User: The target is a BON domain-containing protein from Streptomyces, possibly just one domain of it.

Target sequence: MLGARLHARQLTRTLGLSPGEVSVQVSDGRVTLSGTVPQESLIPIAVRLSESVDGVVDVTNHLRPAPDLAPDI

The starting design is a 94-residue minibinder: PPSEDEAEAIFLQAFLKMLANAHSKKAGEILKELENVVEEYGEAVKEELEELKKMIKNGESPEEIADILTKIIRKIFRDYRRRRRRRRRRKKKQ

Predicted structure:
Amino acid sequence: MLGARLHARQLTRTLGLSPGEVSVQVSDGRVTLSGTVPQESLIPIAVRLSESVDGVVDVTNHLRPAPDLAPDI
Amino acid sequence: PPSEDEAEAIFLQAFLKMLANAHSKKAGEILKELENVVEEYGEAVKEELEELKKMIKNGESPEEIADILTKIIRKIFRDYRRRRRRRRRRKKKQ
């Protein structure tokens, strides 16, 4: 009944991170990417996608991978 | 109504969440959120959105999903910037 959903919430709280949680800030075509992605290989892909957008002139990457981080790290 | 920067942030955040969650159990939920964000552009990107939906269901690679996401977001931003310029002209004429 609650197994799959409860498991996902418990895992998220235990790790202290949410997989695929990305925050974007934009100012005058300058994009800043923050947050986490489930694997490191997604980071260059996310940057290239952001760079492909009309009006984007610069992308600052602060994304980090969060596959198996310990709690409170 | 968001500024140009805020709209870019909203669209990019939705698209990057889709990329990051394409293989997760939340993929369907995030896809629905993405569709809501781009609803105004549904006619212009209808084929690409249907392709994206298929690719997510088929478990296509993140690079392939990113390629289709790039096609969609570029169309949307081009149209959004064009609509914003047109809206400024209309206010100026008032």
């Amino acid at each position: 009944m609650l197994g799959a959903r409860l498991h996902a919430r418990q895992l998220t709280r235990t790790l202290g991170l949410s997989p695929g949680e990305v925050s974007v800030q934009v100012s005058d075509g300058r994009v800043t990417l923050s947050g986490t992605v489930p694997q490191e290989s997604l980071i260059p892909i996310a940057v290239r996608l952001s760079e492909s957008v009309d009006g984007v002139v610069d992308v600052t990457n602060h994304l980090r991978p969060a596959p198996d981080l310990a709690p409170d790290i | 109504p968001p500024s140009e920067d805020e709209a870019e942030a909203i669209f990019l955040q939705a698209f990057l969440k889709m990329l990051a969650n394409a293989h997760s159990k939340k993929a369907g939920e995030i896809l629905k959120e993405l569709e809501n964000v781009v609803e105004e552009y549904g006619e212009a990107v209808k084929e690409e959105l249907e392709e994206l939906k298929k690719m997510i269901k088929n478990g296509e690679s993140p690079e392939e999903i990113a390629d289709i996401l790039t096609k969609i977001i570029r169309k949307i931003f081009r149209d959004y910037r064009r609509r914003r310029r047109r809206r400024r002209r209309r206010k100026k004429k008032q």

What is the site like?

Advisor: It is largely hydrophobic, combining the target's strand residues V24, V26, V31 and L33 with its helical L42, I45, A46 and L49 and loop residue V53. The binder covers it with helices 1 and 4. All structures and outcomes here are computed predictions, untested by experiment.

User: What does L12G+A20F+I73V+F77L do to the binder?

Advisor: It is predicted to diminish binding greatly. Binder L12 rests against target V24, V31, S50 and V53, whereas glycine only grazes V24. The smaller residues at 73 and 77 loosen their hold on target V53, and the binder shifts. F20 gains contacts, including target V37 and P38, but apparently cannot offset the lost packing.

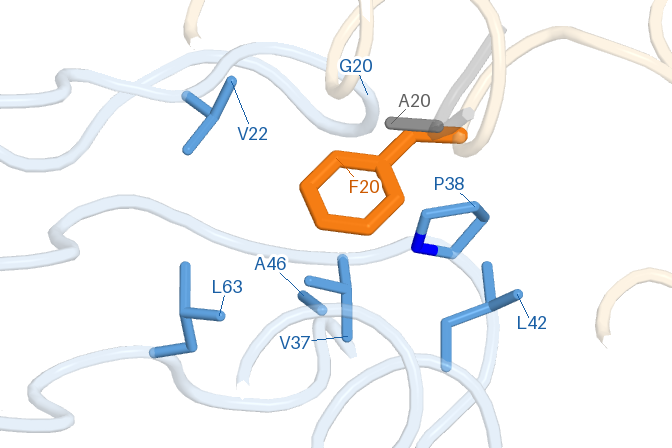
A20F, with the old side chain gray, the new one orange and target residues, including V22, V37, P38 and L42, blue. Dashes in these pictures mark polar contacts in a single prediction; the description keeps to bonds found in a majority of the models.

User: And L12V+R81N?

Advisor: Predicted affinity decreases sharply from the start. Valine is shorter than L12, and asparagine is shorter than R81, which lies against target D54. The mutant cannot be placed reliably, so its contacts are unknown.

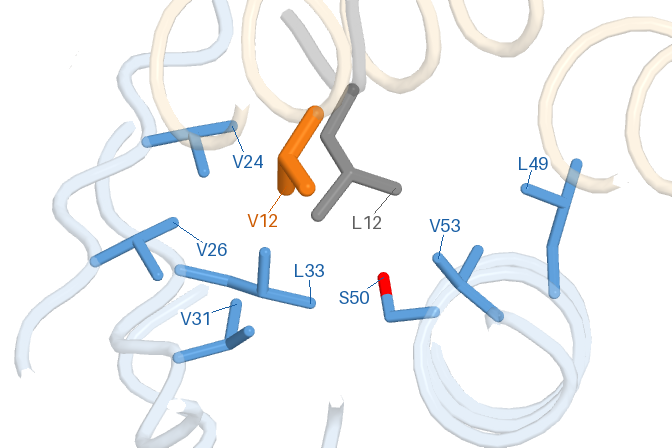
L12V overlaid on the starting pose, near target V24, V31, S50 and V53.

User: How about L12S+Q13R+A20S+K25A?

Advisor: This too is predicted to diminish binding severely, and no dependable arrangement emerges. Polar serine probably suits the valines around binder position 12 poorly, though the mutations also replace Q13, beside target V24, and A20, beside target G20.

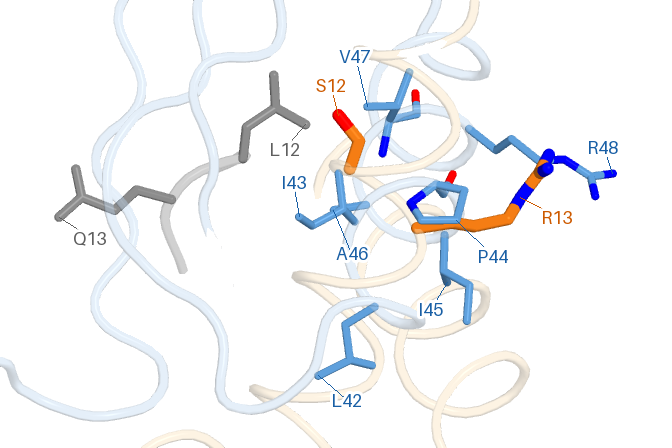
L12S+Q13R overlaid on the starting pose, with target residues L42 through R48.

User: What happens with E8D+L12V+I73V+R74Q?

Advisor: There is a large decrease in predicted affinity, with the binder's position uncertain. Binder E8, on target V26, is shortened along with L12 and I73, which both meet target V53. Losing reach on both helices may leave the surface poorly covered.

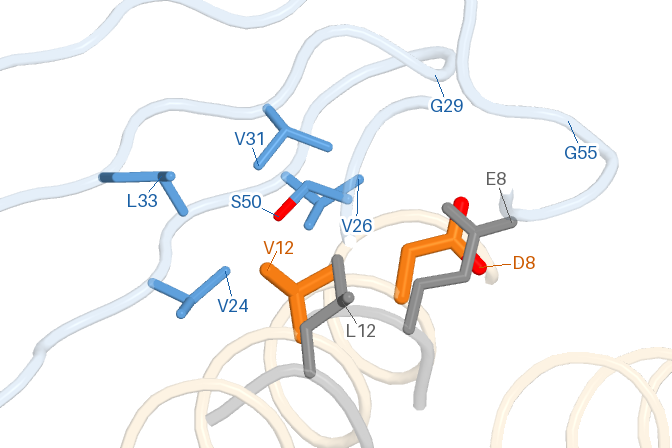
E8D+L12V superimposed on the starting pose, near target V24, V26 and V31.

User: What about L16P+L19E+N21K+R78W?

Advisor: Predicted affinity decreases steeply, leaving no trustworthy complex. Binder L16 originally sits among target V22, L33, A46 and L49, and L19 against target L42, I45 and A46. Proline tends to break helices and glutamate brings charge to a greasy patch, so either could be responsible.

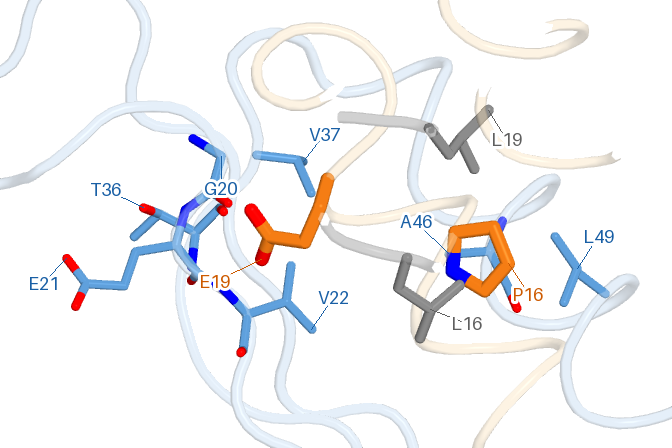
L16P+L19E overlaid on the starting pose, with target V22, V37, A46 and L49.

User: How does L12W+Q13V+R74E+R81H fare?

Advisor: It is predicted to diminish binding greatly. Tryptophan may be too bulky for the space binder L12 fills between target V24, V31 and S50. With other mutations present and no reliable placement, that remains a guess.

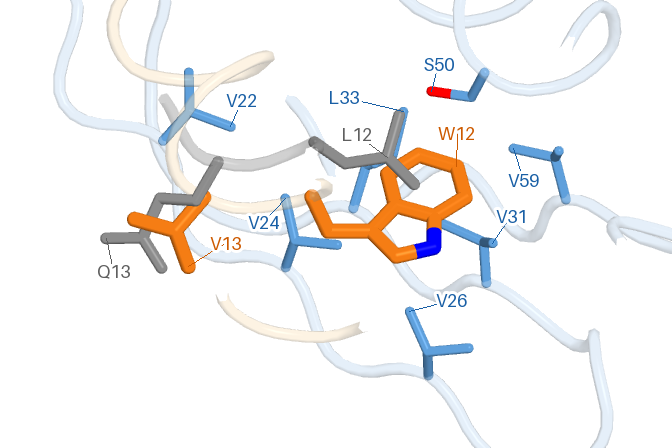
L12W+Q13V superimposed on the starting pose, near target V24, V31, L33 and S50.

User: And L19E+R81H?

Advisor: Again predicted affinity decreases sharply, and the new contacts are unresolved. Burying glutamate against target L42, I45 and A46 would plausibly cost much more than burying binder L19, although histidine at 81 could contribute.

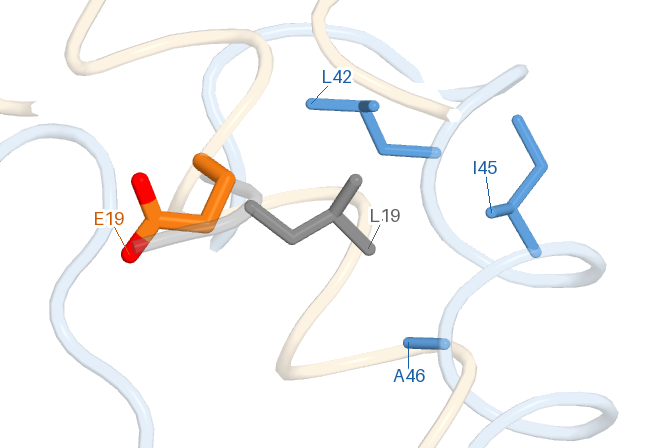
L19E overlaid on the starting pose, beside target L42, I45 and A46.

User: What does E8P+L16F+I73L+R81D do?

Advisor: The combination is predicted to diminish binding severely, with no convincing fit. Proline may distort helix 1, phenylalanine may crowd target V22, L33 and A46, and aspartate brings a like charge toward target D54. These effects cannot be separated here.

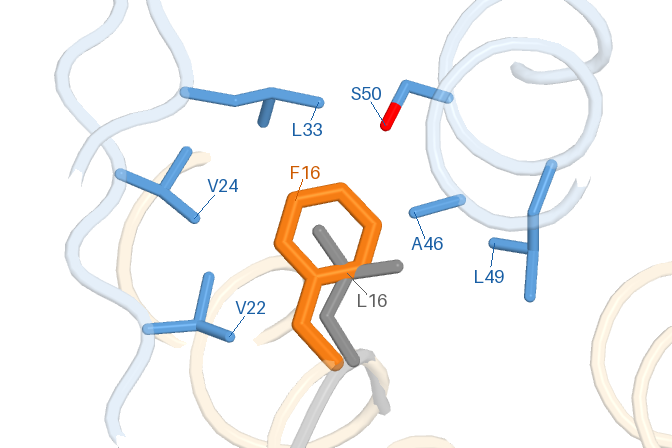
L16F overlaid on the starting pose, among target V22, L33, A46 and L49.

User: How about L12M+A20M+L69M+R74A?

Advisor: Predicted affinity is about unchanged. Binder M12 keeps target V24, V31 and S50 but loses V53, M69 stays on target L49, and M20 reaches target V22, V37, P38 and L42. Binder D67 gains a salt bridge to target R48, while binder L16 and L19 lose some packing. Gains and losses may cancel, and the start remains the best design so far.

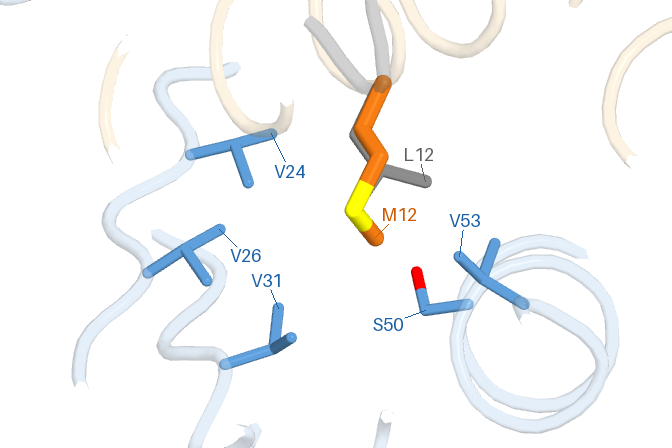
L12M near target V24, V31, S50 and V53, with the old binder overlaid on the new pose.

User: What about L69W+R81N?

Advisor: Predicted affinity decreases greatly, and the binder has no well-defined position. Binder L69 lies against target L49, where a large, rigid ring may not fit. Losing the arginine beside target D54 could also matter.

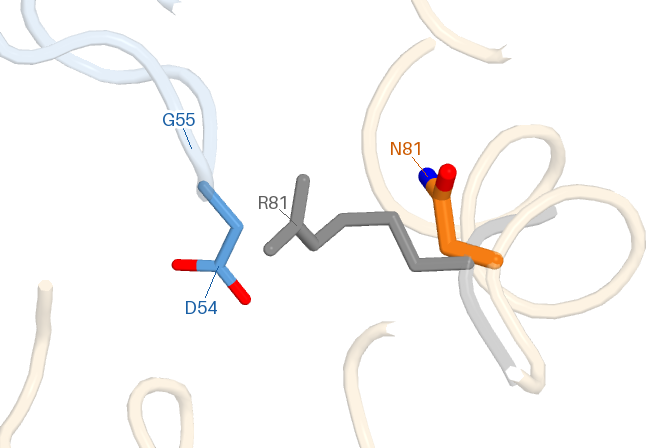
R81N superimposed on the starting pose, beside target D54 and G55.

User: And K25V+R81D?

Advisor: It leaves predicted binding much the same and is not kept. Binder position 25 makes no lasting target contact either way. D81 sits near the like charge of target D54, while binder D5 gains a hydrogen bond to the backbone of target G29. Arginine therefore seems dispensable, suggesting that earlier mutants altered at 81 suffer mainly from their other mutations.

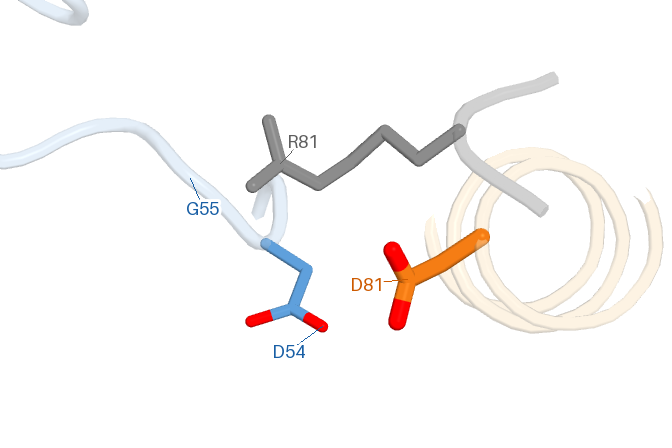
R81D beside target D54 and G55.

User: What happens with L16I+I68Q+T70I+F77M?

Advisor: This mutant is predicted to boost binding and becomes the best design so far. Binder T70 only brushes target L49 and S52, whereas I70 settles against both, and binder D67 forms a salt bridge with target R48. I16 retains target V22, L33 and A46 but gives up L49. Q68 has no stable target contact, M77 merely skims target V53, and contacts with target G20 disappear. The larger hydrophobe at 70 is a plausible cause, but it is not isolated.

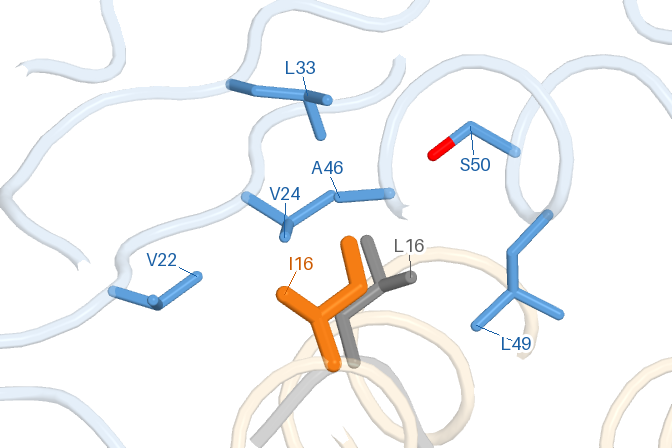
L16I among target V22, L33, A46 and L49, with the old binder overlaid on the new pose.

User: What does adding E8L+P62H to that design do?

Advisor: Predicted affinity increases, so both mutations are carried forward. Binder L8 touches target V26 and V53, as E8 does in the preceding design, but leucine is probably a better partner for valines than charged glutamate. H62 meets target L42 as proline does, and binder M77 now closes onto target V53. Either mutation could supply the gain.

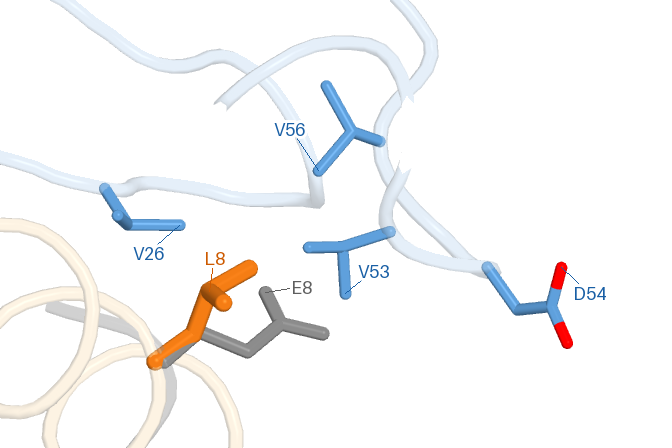
E8L near target V26, V53, D54 and V56.

User: How does L12M+Q13A+L69F+I73V fare on top of that?

Advisor: It is predicted to diminish binding greatly. Binder M12 trades target V31 for L49, while A13, F69 and V73 keep their partners. Binder L19 loses target A46, and M77 loses target V53. These modest changes do not fully explain the drop. Since an earlier mutant tolerates M12, the ring at 69 or the shorter residue at 73 may matter more.

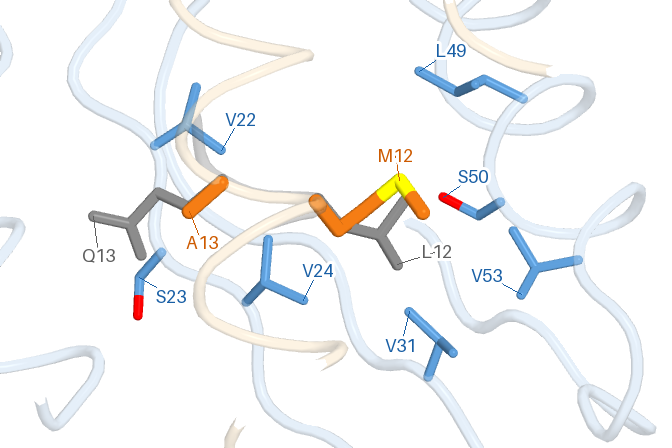
L12M+Q13A near target V24, V31, L49 and S50.

User: And Q13T+I73L?

Advisor: Predicted affinity stays about level with the best design so far, which is retained. Binder Q13 leans on target V24, whereas threonine only grazes V22, S23 and V24. L73 still meets target V53, so a hydrophobe of equal size seems adequate.

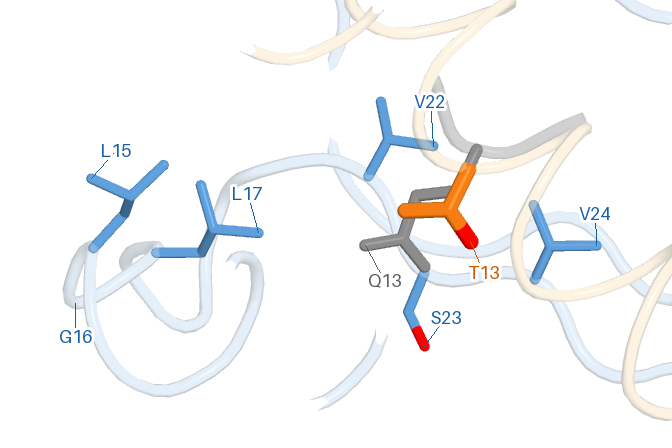
Q13T beside target V22, S23 and V24.

User: What about Q13T+A66G?

Advisor: No real change in binding is predicted, and neither mutation is kept. Binder T13 again makes only light contact. A66 brushes target I45, R48 and L49, and glycine just I45, so there is probably little packing to lose.

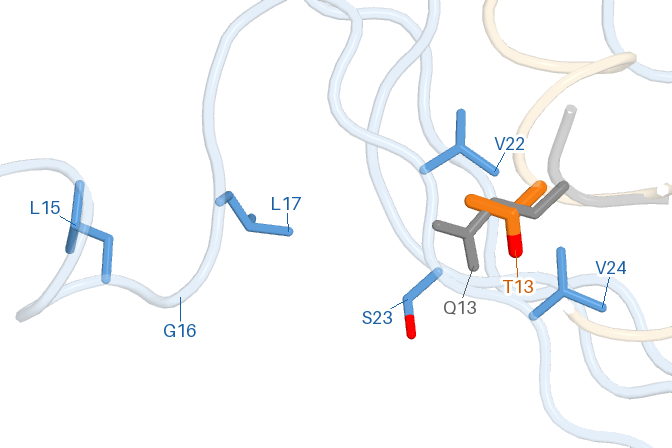
Q13T with target L17, V22, S23 and V24.

User: Which design is best overall?

Advisor: The one carrying E8L+L16I+P62H+I68Q+T70I+F77M, whose predicted affinity is far above the start's: PPSEDEALAIFLQAFIKMLANAHSKKAGEILKELENVVEEYGEAVKEELEELKKMIKNGESHEEIADQLIKIIRKIMRDYRRRRRRRRRRKKKQ

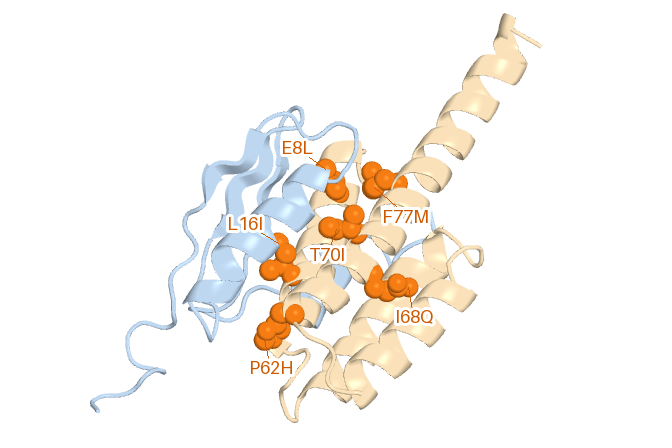
The final complex, with the target pale blue, the binder pale orange and side chains that differ from the start as orange spheres.

User: What does this target want from a binder?

Advisor: The predictions favor medium-sized hydrophobic side chains along both helices. On binder helix 1, that means L8 against target V26 and V53, L12 against V24, V31 and S50, I16 against V22, L33 and A46, and L19 against L42, I45 and A46. On helix 4, binder L69 and I70 cover target L49, while M77 and isoleucine or leucine at 73 cover target V53.

Polar contacts complete the modelled interface: binder D67 pairs with target R48, and binder D5, R74 and R81 hydrogen-bond to the backbone of target D28, S52 and D54, respectively. Binder positions 13, 66 and 81 tolerate some change.

The predictions disfavor small, polar or very bulky residues at 12, glutamate at 19, aromatic rings at 69, valine at 73 and proline within helix 1. Each of those warnings is inferred from mutants carrying several mutations at once.